Replacements in a helical minibinder against chorismate mutase

The site on chorismate mutase from Sandaracinus amylolyticus mixes greasy helical surface with charged side chains and stretches of loop. A binder has to cover the nonpolar parts while compensating any polar group that it takes away from water. Here a 72-residue minibinder meets the site with two helices. All structures and outcomes below come from computational prediction, and none is an experimental measurement.

Target sequence: MSTDSLAELRRRIDEADLALLEALAARRRAVLAIADVKRRHGIAVIQPDRFLALVNDRIATGLSLGLSPAFVQTLFERIHEQAIADQLGVVCSEERASK

Starting binder: SDEELEEIKFRSLLYLIRFMKEQLEETREQAEETSSPRRKRFLEREIRFIEEDLEELEERAEEMRKEMEARQ

Predicted starting complex, target first:
């Protein structure tokens, strides 16, 4: 433990990255479920005030975890881009066509 | 710190405006390319949402810019 720290630290990074990807995958499933609700109720895919409030909240949470505000801002901007692309793809591909 | 957070909020708003302008162009292209009437109507509705929101967001950004400049 005390001397093979590089290999051990790399394993810790790999484990954290897997957890991050799993969380992103879970997030994406929720986004797709939300897209279905938006399609059924005619709700806009892009919701500016919702996004701005979300980023502000995530910056505050990230600060309590030791993460820089600028990093969290950039991270959630990219996550939002992917979420919008996912929503536009699913809503369009699942419009009222019979199975 | 408060000033830094305000600047981050302003940059997020500017980023969002730029992203939505790019998305508007991409969505217009998709609406022209699709052969599905339902998909076309859906995309045209989203285009209208984006256009309306952009007008308000740009006004908001200009107001924030003036307030921040007044504080220096």
């Amino acid at each position: 433990m005390s001397t093979d720290s590089l290999a051990e630290l790399r394993r810790r990074i790999d484990e954290a990255d897997l957890a991050l990807l799993e969380a992103l995958a879970a997030r994406r499933r929720a986004v797709l479920a939300i897209a279905d609700v938006k399609r059924r109720h005619g709700i806009a895919v892009i919701q500016p005030d919702r996004f701005l409030a979300l980023v502000n909240d995530r910056i505050a949470t990230g600060l309590s975890l030791g993460l820089s505000p600028a990093f969290v801002q950039t991270l959630f901007e990219r996550i939002h881009e992917q979420a919008i692309a996912d929503q536009l793809g699913v809503v369009c591909s699942e419009e009222r066509a019979s199975k | 710190s408060d000033e830094e957070l305000e600047e981050i909020k302003f940059r997020s708003l500017l980023y969002l405006i730029r992203f939505m302008k790019e998305q508007l162009e991409e969505t217009r292209e998709q609406a022209e390319e699709t052969s599905s009437p339902r998909r076309k109507r859906f995309l045209e509705r989203e285009i209208r949402f984006i256009e309306e929101d952009l007008e308000e967001l740009e006004e908001r950004a200009e107001e924030m810019r003036k307030e921040m400049e007044a504080r220096q």

In the starting model, binder L16, F19 and M20 on helix 1 cover a largely nonpolar strip that includes target I46, P48, F51, L52 and I84. Binder S12 and Y15 hydrogen-bond to target Q73 and E81, respectively. Helix 2 follows the target loop around V45, and its R60 forms a salt bridge with target D49. Each candidate carries one or more replacements in the binder and is compared with the baseline, the best design up to that point.

The first candidate is F42->R, and predicted affinity is higher. The phenylalanine on helix 2 lay against target V45, L88 and V91. Arginine keeps the V91 contact and adds a hydrogen bond to the backbone of target I43. A long side chain with a polar tip probably suits this border between nonpolar surface and exposed backbone. R42 enters the baseline.

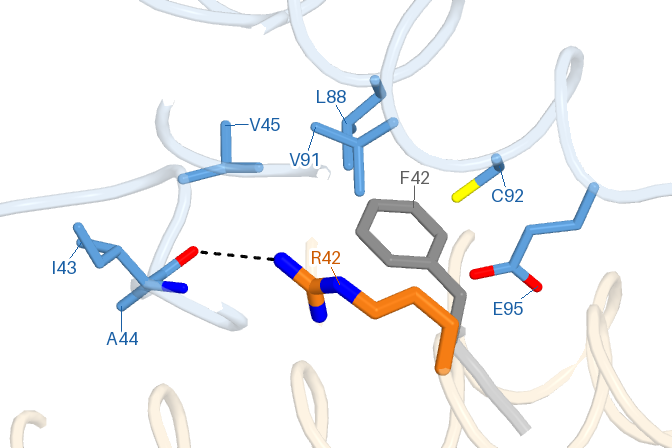
F42->R near target I43, V45, L88 and V91, with the old side chain gray, the new one orange and target residues blue. Throughout, dashed lines are the polar contacts of just the one model drawn; a bond that most other predictions lack is treated as absent in the text.

R42->Y, D53->T and R60->I together give much lower predicted affinity. No reliable binding arrangement emerges, so the new contacts cannot be read. The replacements remove the arginine that bonds to target I43, an aspartate resting on target P48 and the partner of target D49, and their separate costs are unknown.

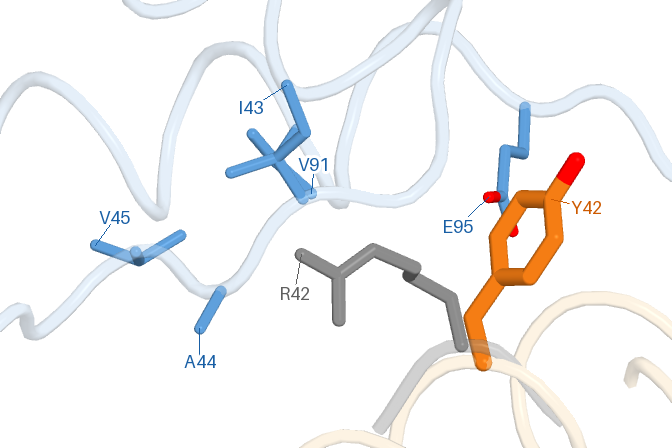
R42->Y, laid onto the earlier design's pose, near target I43, V45 and V91.

With R11->N, predicted affinity is essentially unchanged. Both side chains only graze target Q73 from helix 1, so there is apparently little to lose or gain in this setting. The baseline keeps R11.

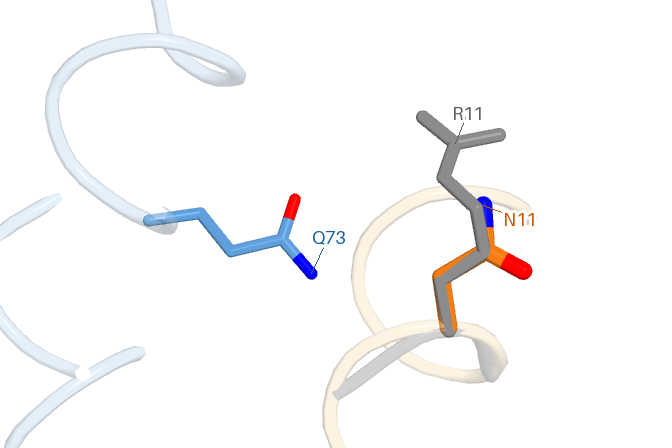
R11->N beside target Q73.

Combining S12->H, L13->F and F49->M leaves predicted affinity much lower. Histidine trades the serine's hydrogen bond to target Q73 for one to E77, and presses on target F51, V55 and Q73. F13 makes fuller contact with target L52, M49 stays on target A44, and binder Y15 loses target F51. Bulkier residues may crowd helix 1, but the contacts do not single out a cause.

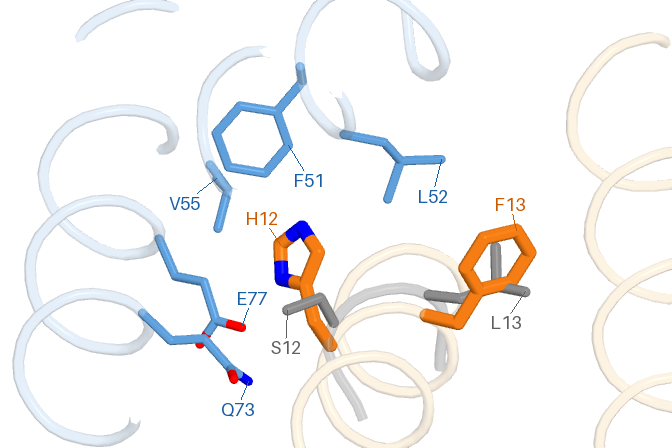
S12->H and L13->F among target F51, L52, V55, Q73 and E77.

L5->F leaves predicted affinity about level. Near the start of helix 1, the leucine only brushes target I59, whereas the ring lies against I59 and L63. The extra nonpolar contact brings no evident benefit, and L5 stays.

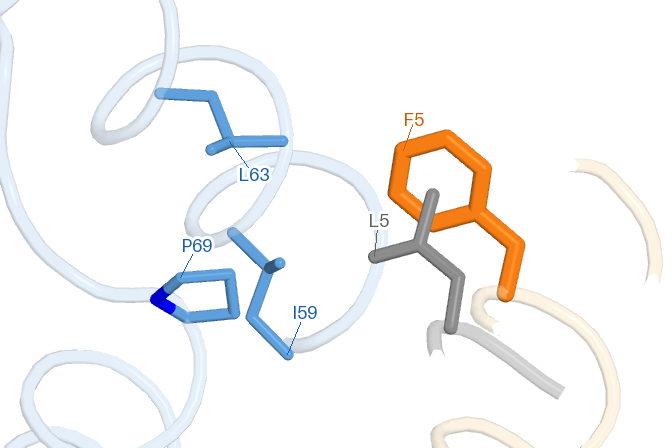
L5->F near target I59, L63 and P69.

Predicted affinity is higher for E46->Q. On helix 2, the glutamate hydrogen-bonded to the backbone of target V45 and I46. Glutamine bonds to the backbone of I43 and V45 and still rests on V45 and L88. Its amide can both donate and accept hydrogen bonds, and is probably cheaper than a charge to bury here. Meanwhile binder R42 releases target I43 and V91, and binder R38 picks up target R96 and the backbone of E94. Q46 joins R42 in the baseline.

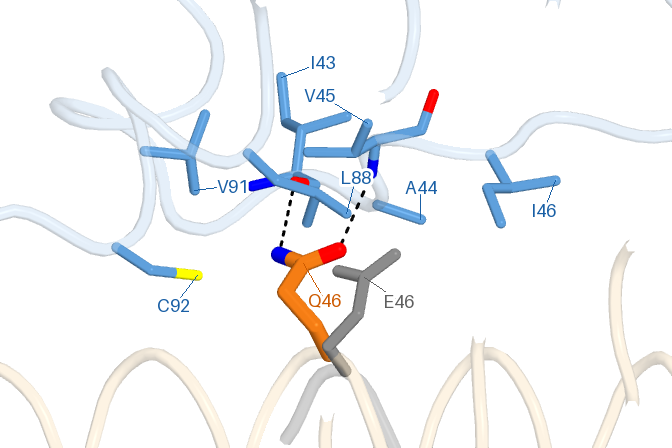
E46->Q between target I43 to I46 and target L88, V91 and C92.

For F19->N, predicted affinity is much lower. The ring, midway along helix 1, covered target H80, E81 and I84, while asparagine scarcely reaches E81 and I84. Since nothing else is replaced, the likely cause is the loss of a broad nonpolar face that a short amide cannot supply.

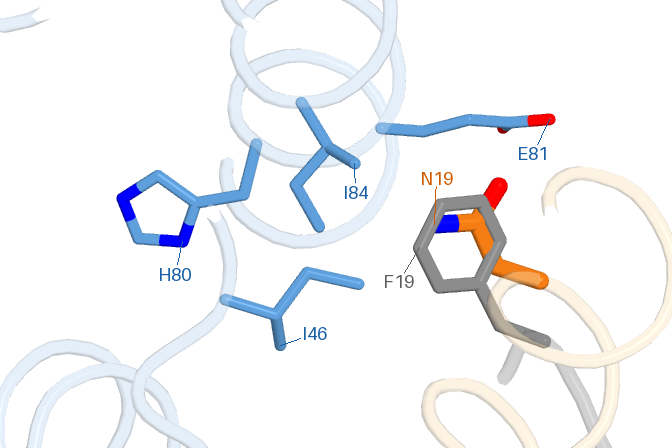
F19->N facing target H80, E81 and I84.

The candidate with I8->V, M20->R and F49->V has much lower predicted affinity, and the model cannot place it with confidence. In the baseline, I8 makes a backbone hydrogen bond with target Q73, M20 sits on target I46 and P48, and F49 on target I43 and A44. A charge in the methionine's greasy niche is a plausible liability, though the smaller side chains at 8 and 49 may also matter.

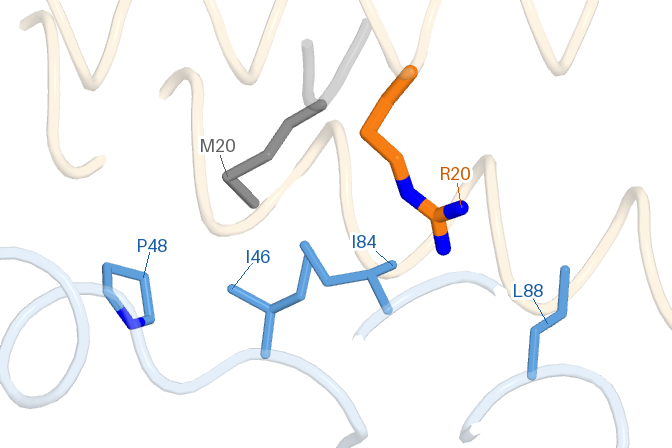
M20->R near target I46, P48, I84 and L88.

S12->T, R42->V and F49->N also make predicted affinity much lower. Threonine preserves the hydrogen bond to target Q73 and adds contact with V55. In the current baseline, R42 bonds to the backbone of target S93 and E95, which valine cannot do as it settles on V91 and C92. N49 retains target A44 but not I43, and binder Q46 loses its bond to I43. The visible losses cluster on helix 2, without isolating any one replacement.

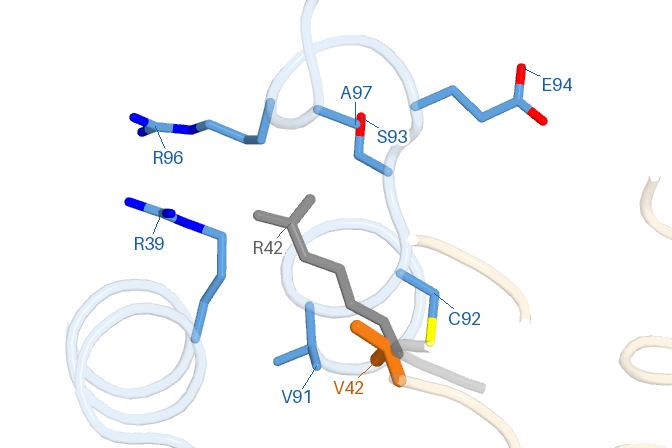
R42->V near target V91, C92, S93 and E94.

With L5->W, Y15->R and R39->K, predicted affinity is higher. Tryptophan reaches target N56 and I59, where leucine had no lasting contact. Y15 touched target F51 and hydrogen-bonded to E81 and the backbone of E77; arginine gives up F51 but forms salt bridges with both glutamates. K39 rests on target S93 and E94, dropping the old bond to the backbone of C92, and binder S12 gains a hydrogen bond to target E77. Charge pairing at 15 is an attractive explanation, but the credit belongs to the group. All three are carried into the baseline.

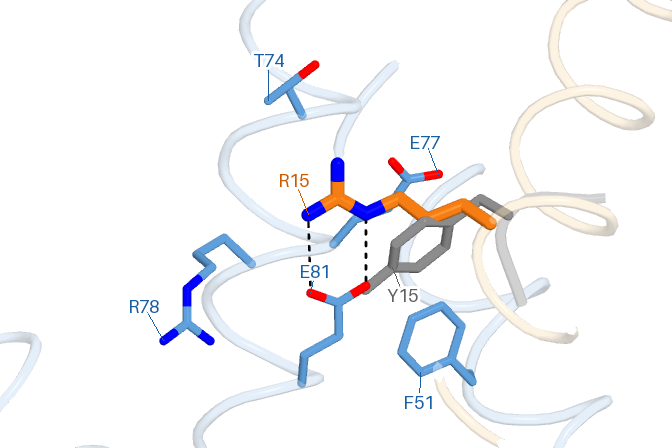
Y15->R near target F51, E77 and E81.

Predicted affinity is lower after I8->L, S12->I and R65->K. L8 loses the backbone hydrogen bond with target Q73. I12 touches target V55 and Q73 but cannot reproduce the serine's bonds to Q73 and E77, and position 65 stays clear of the target. Binder W5, K9 and R11 also lose contacts, suggesting a looser fit along this end of helix 1.

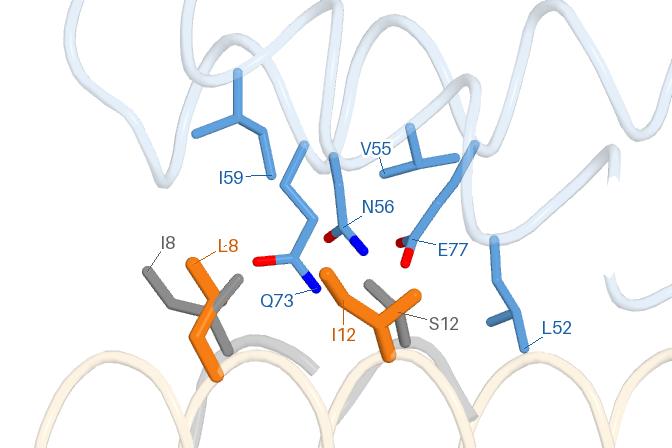
S12->I and I8->L near target V55, I59, Q73 and E77.

I8->L, R11->Q and F19->Q yield much lower predicted affinity. The backbone bond at 8 goes, as does the hydrogen bond that R11 makes to target Q73 in this baseline. Q19 bonds to the backbone of target E81 but leaves I84, and binder M20 slips off target P48. The result agrees with the earlier loss of the ring at 19, though the other replacements may contribute.

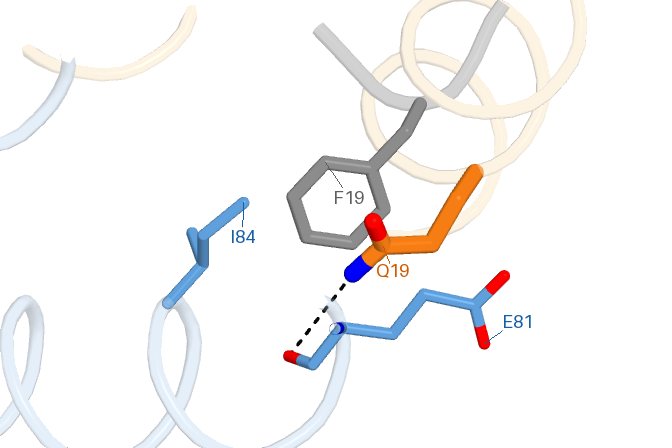
F19->Q beside target E81 and I84.

On its own, S12->I lowers predicted affinity. Isoleucine again exchanges the hydrogen bonds to target Q73 and E77 for contact with V55 and Q73, and binder I8 and R11 lose their own bonds to Q73. A small hydroxyl seems to suit this polar spot better than a branched hydrocarbon. This replacement could account for the decline seen when it came with I8->L and R65->K.

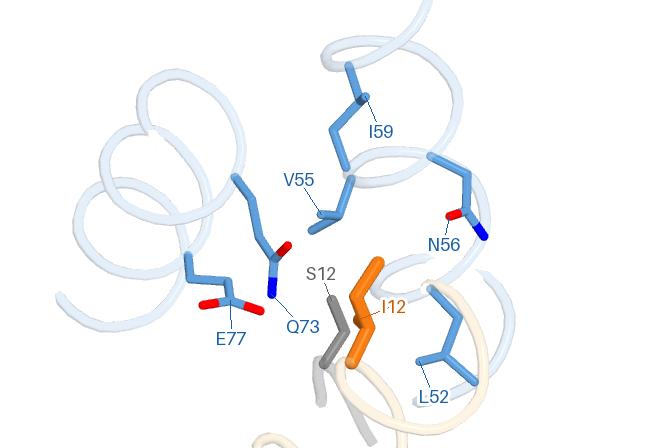
S12->I near target V55, Q73 and E77.

R42->V alone gives lower predicted affinity. Valine touches target V91 and C92 but forfeits the bonds to the backbone of S93 and E95, and binder S36 and R38 lose contacts with the same loop. Those interactions appear to outweigh any relief from moving binder R42's positive charge away from the target's R39.

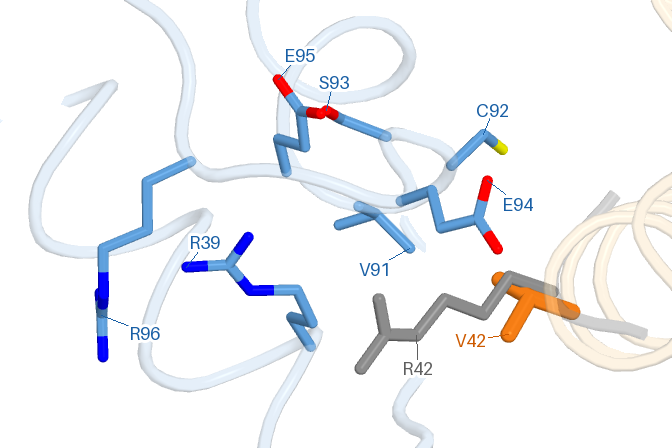
R42->V near the target's R39, V91, C92, S93 and E95.

For R11->H, F19->S and R45->K, predicted affinity is much lower. H11 loses target Q73, S19 hardly reaches target E81 and misses I84, and K45 leaves target G42. The binder shifts as a whole, and its R15 no longer pairs with target E81. Losing the ring at 19 is a likely contributor, with the other effects unresolved.

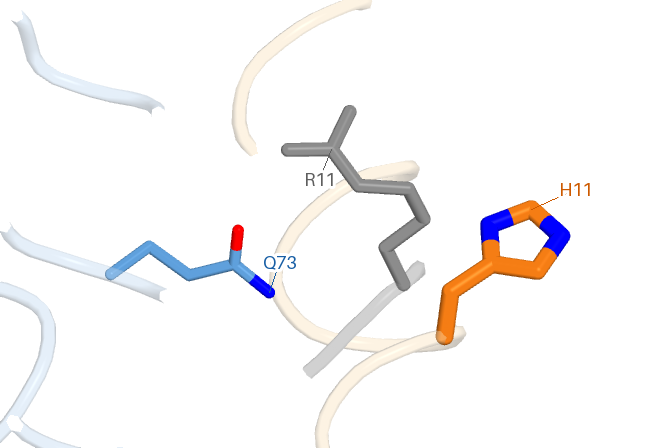
R11->H beside target Q73.

Reversing the charge with R42->D leaves predicted affinity lower. Aspartate might be expected to pair with the target's R39, but it makes only glancing contact with that residue and V91. The bonds to the backbone of target S93 and E95 vanish, and binder S36 and R38 again lose loop contacts. As with valine, the inference is that reach and hydrogen-bond donation matter more here than avoiding a like charge.

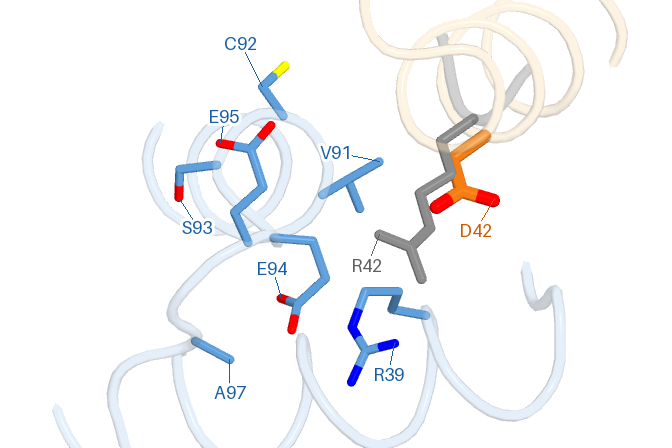
R42->D near the target's R39, V91, S93 and E95.

The combination of I8->Y, K39->R and F49->Q has much lower predicted affinity. Tyrosine keeps the backbone bond with target Q73 and adds contact with I59, P69 and Q73. Binder R39 regains the backbone of target C92, and Q49 still touches target A44. These local contacts do not explain the drop. Elsewhere, binder L16 loses target L52 and M20 loses P48, which may mean the nonpolar center is less well seated.

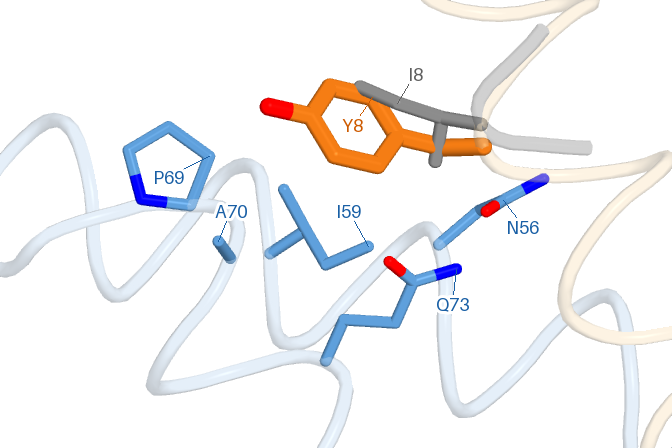
I8->Y near target I59, P69 and Q73.

With F19->N, R38->W and K39->Y, predicted affinity is much lower, and no dependable complex is modelled. F19->N was already costly alone. The aromatic residues also displace flexible, positive side chains that lay along target S93, E94 and R96, but any added cost cannot be separated out.

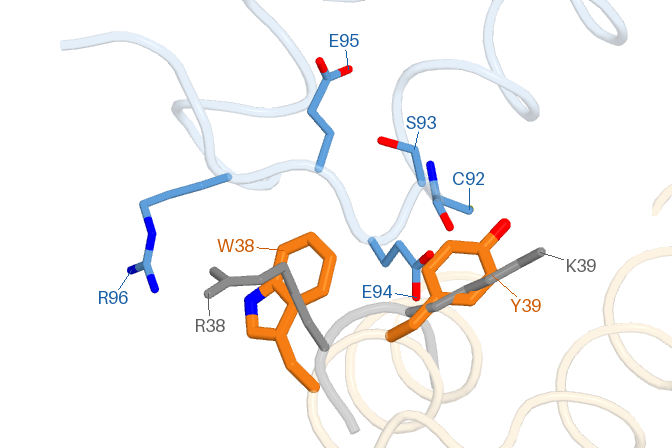
R38->W and K39->Y, laid onto the earlier design's pose, beside target C92 to R96.

W5->L, M20->I and T27->A bring lower predicted affinity. Leucine gives up the tryptophan's contacts with target N56 and I59. Isoleucine holds target I46 but misses P48, and alanine loses a marginal touch on target L88. Each side chain has less reach than before, so thinner coverage is a reasonable, if collective, explanation.

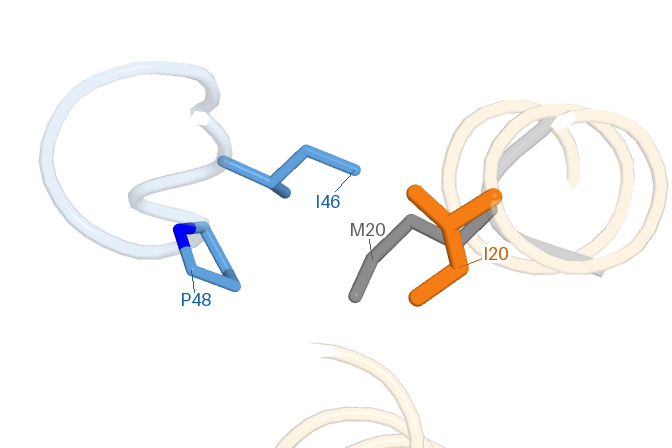
M20->I beside target I46 and P48.

The best design overall carries L5->W, Y15->R, R39->K, F42->R and E46->Q. Its interface is modelled with confidence, and its predicted affinity is much higher than that of the starting binder.

Final binder: SDEEWEEIKFRSLLRLIRFMKEQLEETREQAEETSSPRKKRRLERQIRFIEEDLEELEERAEEMRKEMEARQ

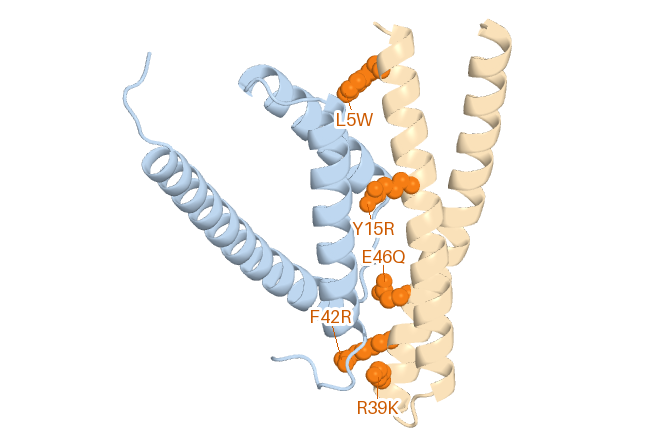
The final complex, with the target pale blue, the binder pale orange and side chains that differ from the start as orange spheres.

The predictions favor a nonpolar center on helix 1, with a broad ring at binder position 19 over target E81 and I84, flanked by L16 and M20 on the surface around target P48. Beside it they favor a small hydroxyl at 12 for target Q73 and E77. Arginine at 15, paired with target E77 and E81, belongs to the best design along with W5 and K39, although their individual contributions are unresolved.

On helix 2, the predictions favor side chains that hydrogen-bond to the target's loop backbone: a long donor, arginine, at 42 for S93 and E95, and a neutral amide, glutamine, at 46 for I43 and V45. They argue against polar substitutes at 19, a branched hydrocarbon at 12, short or acidic residues at 42 and a negative charge at 46. F49 is prudent to keep, since every candidate replacing it fares much worse, though always with other replacements present. Extra contact alone, as with F5, does not ensure higher predicted affinity.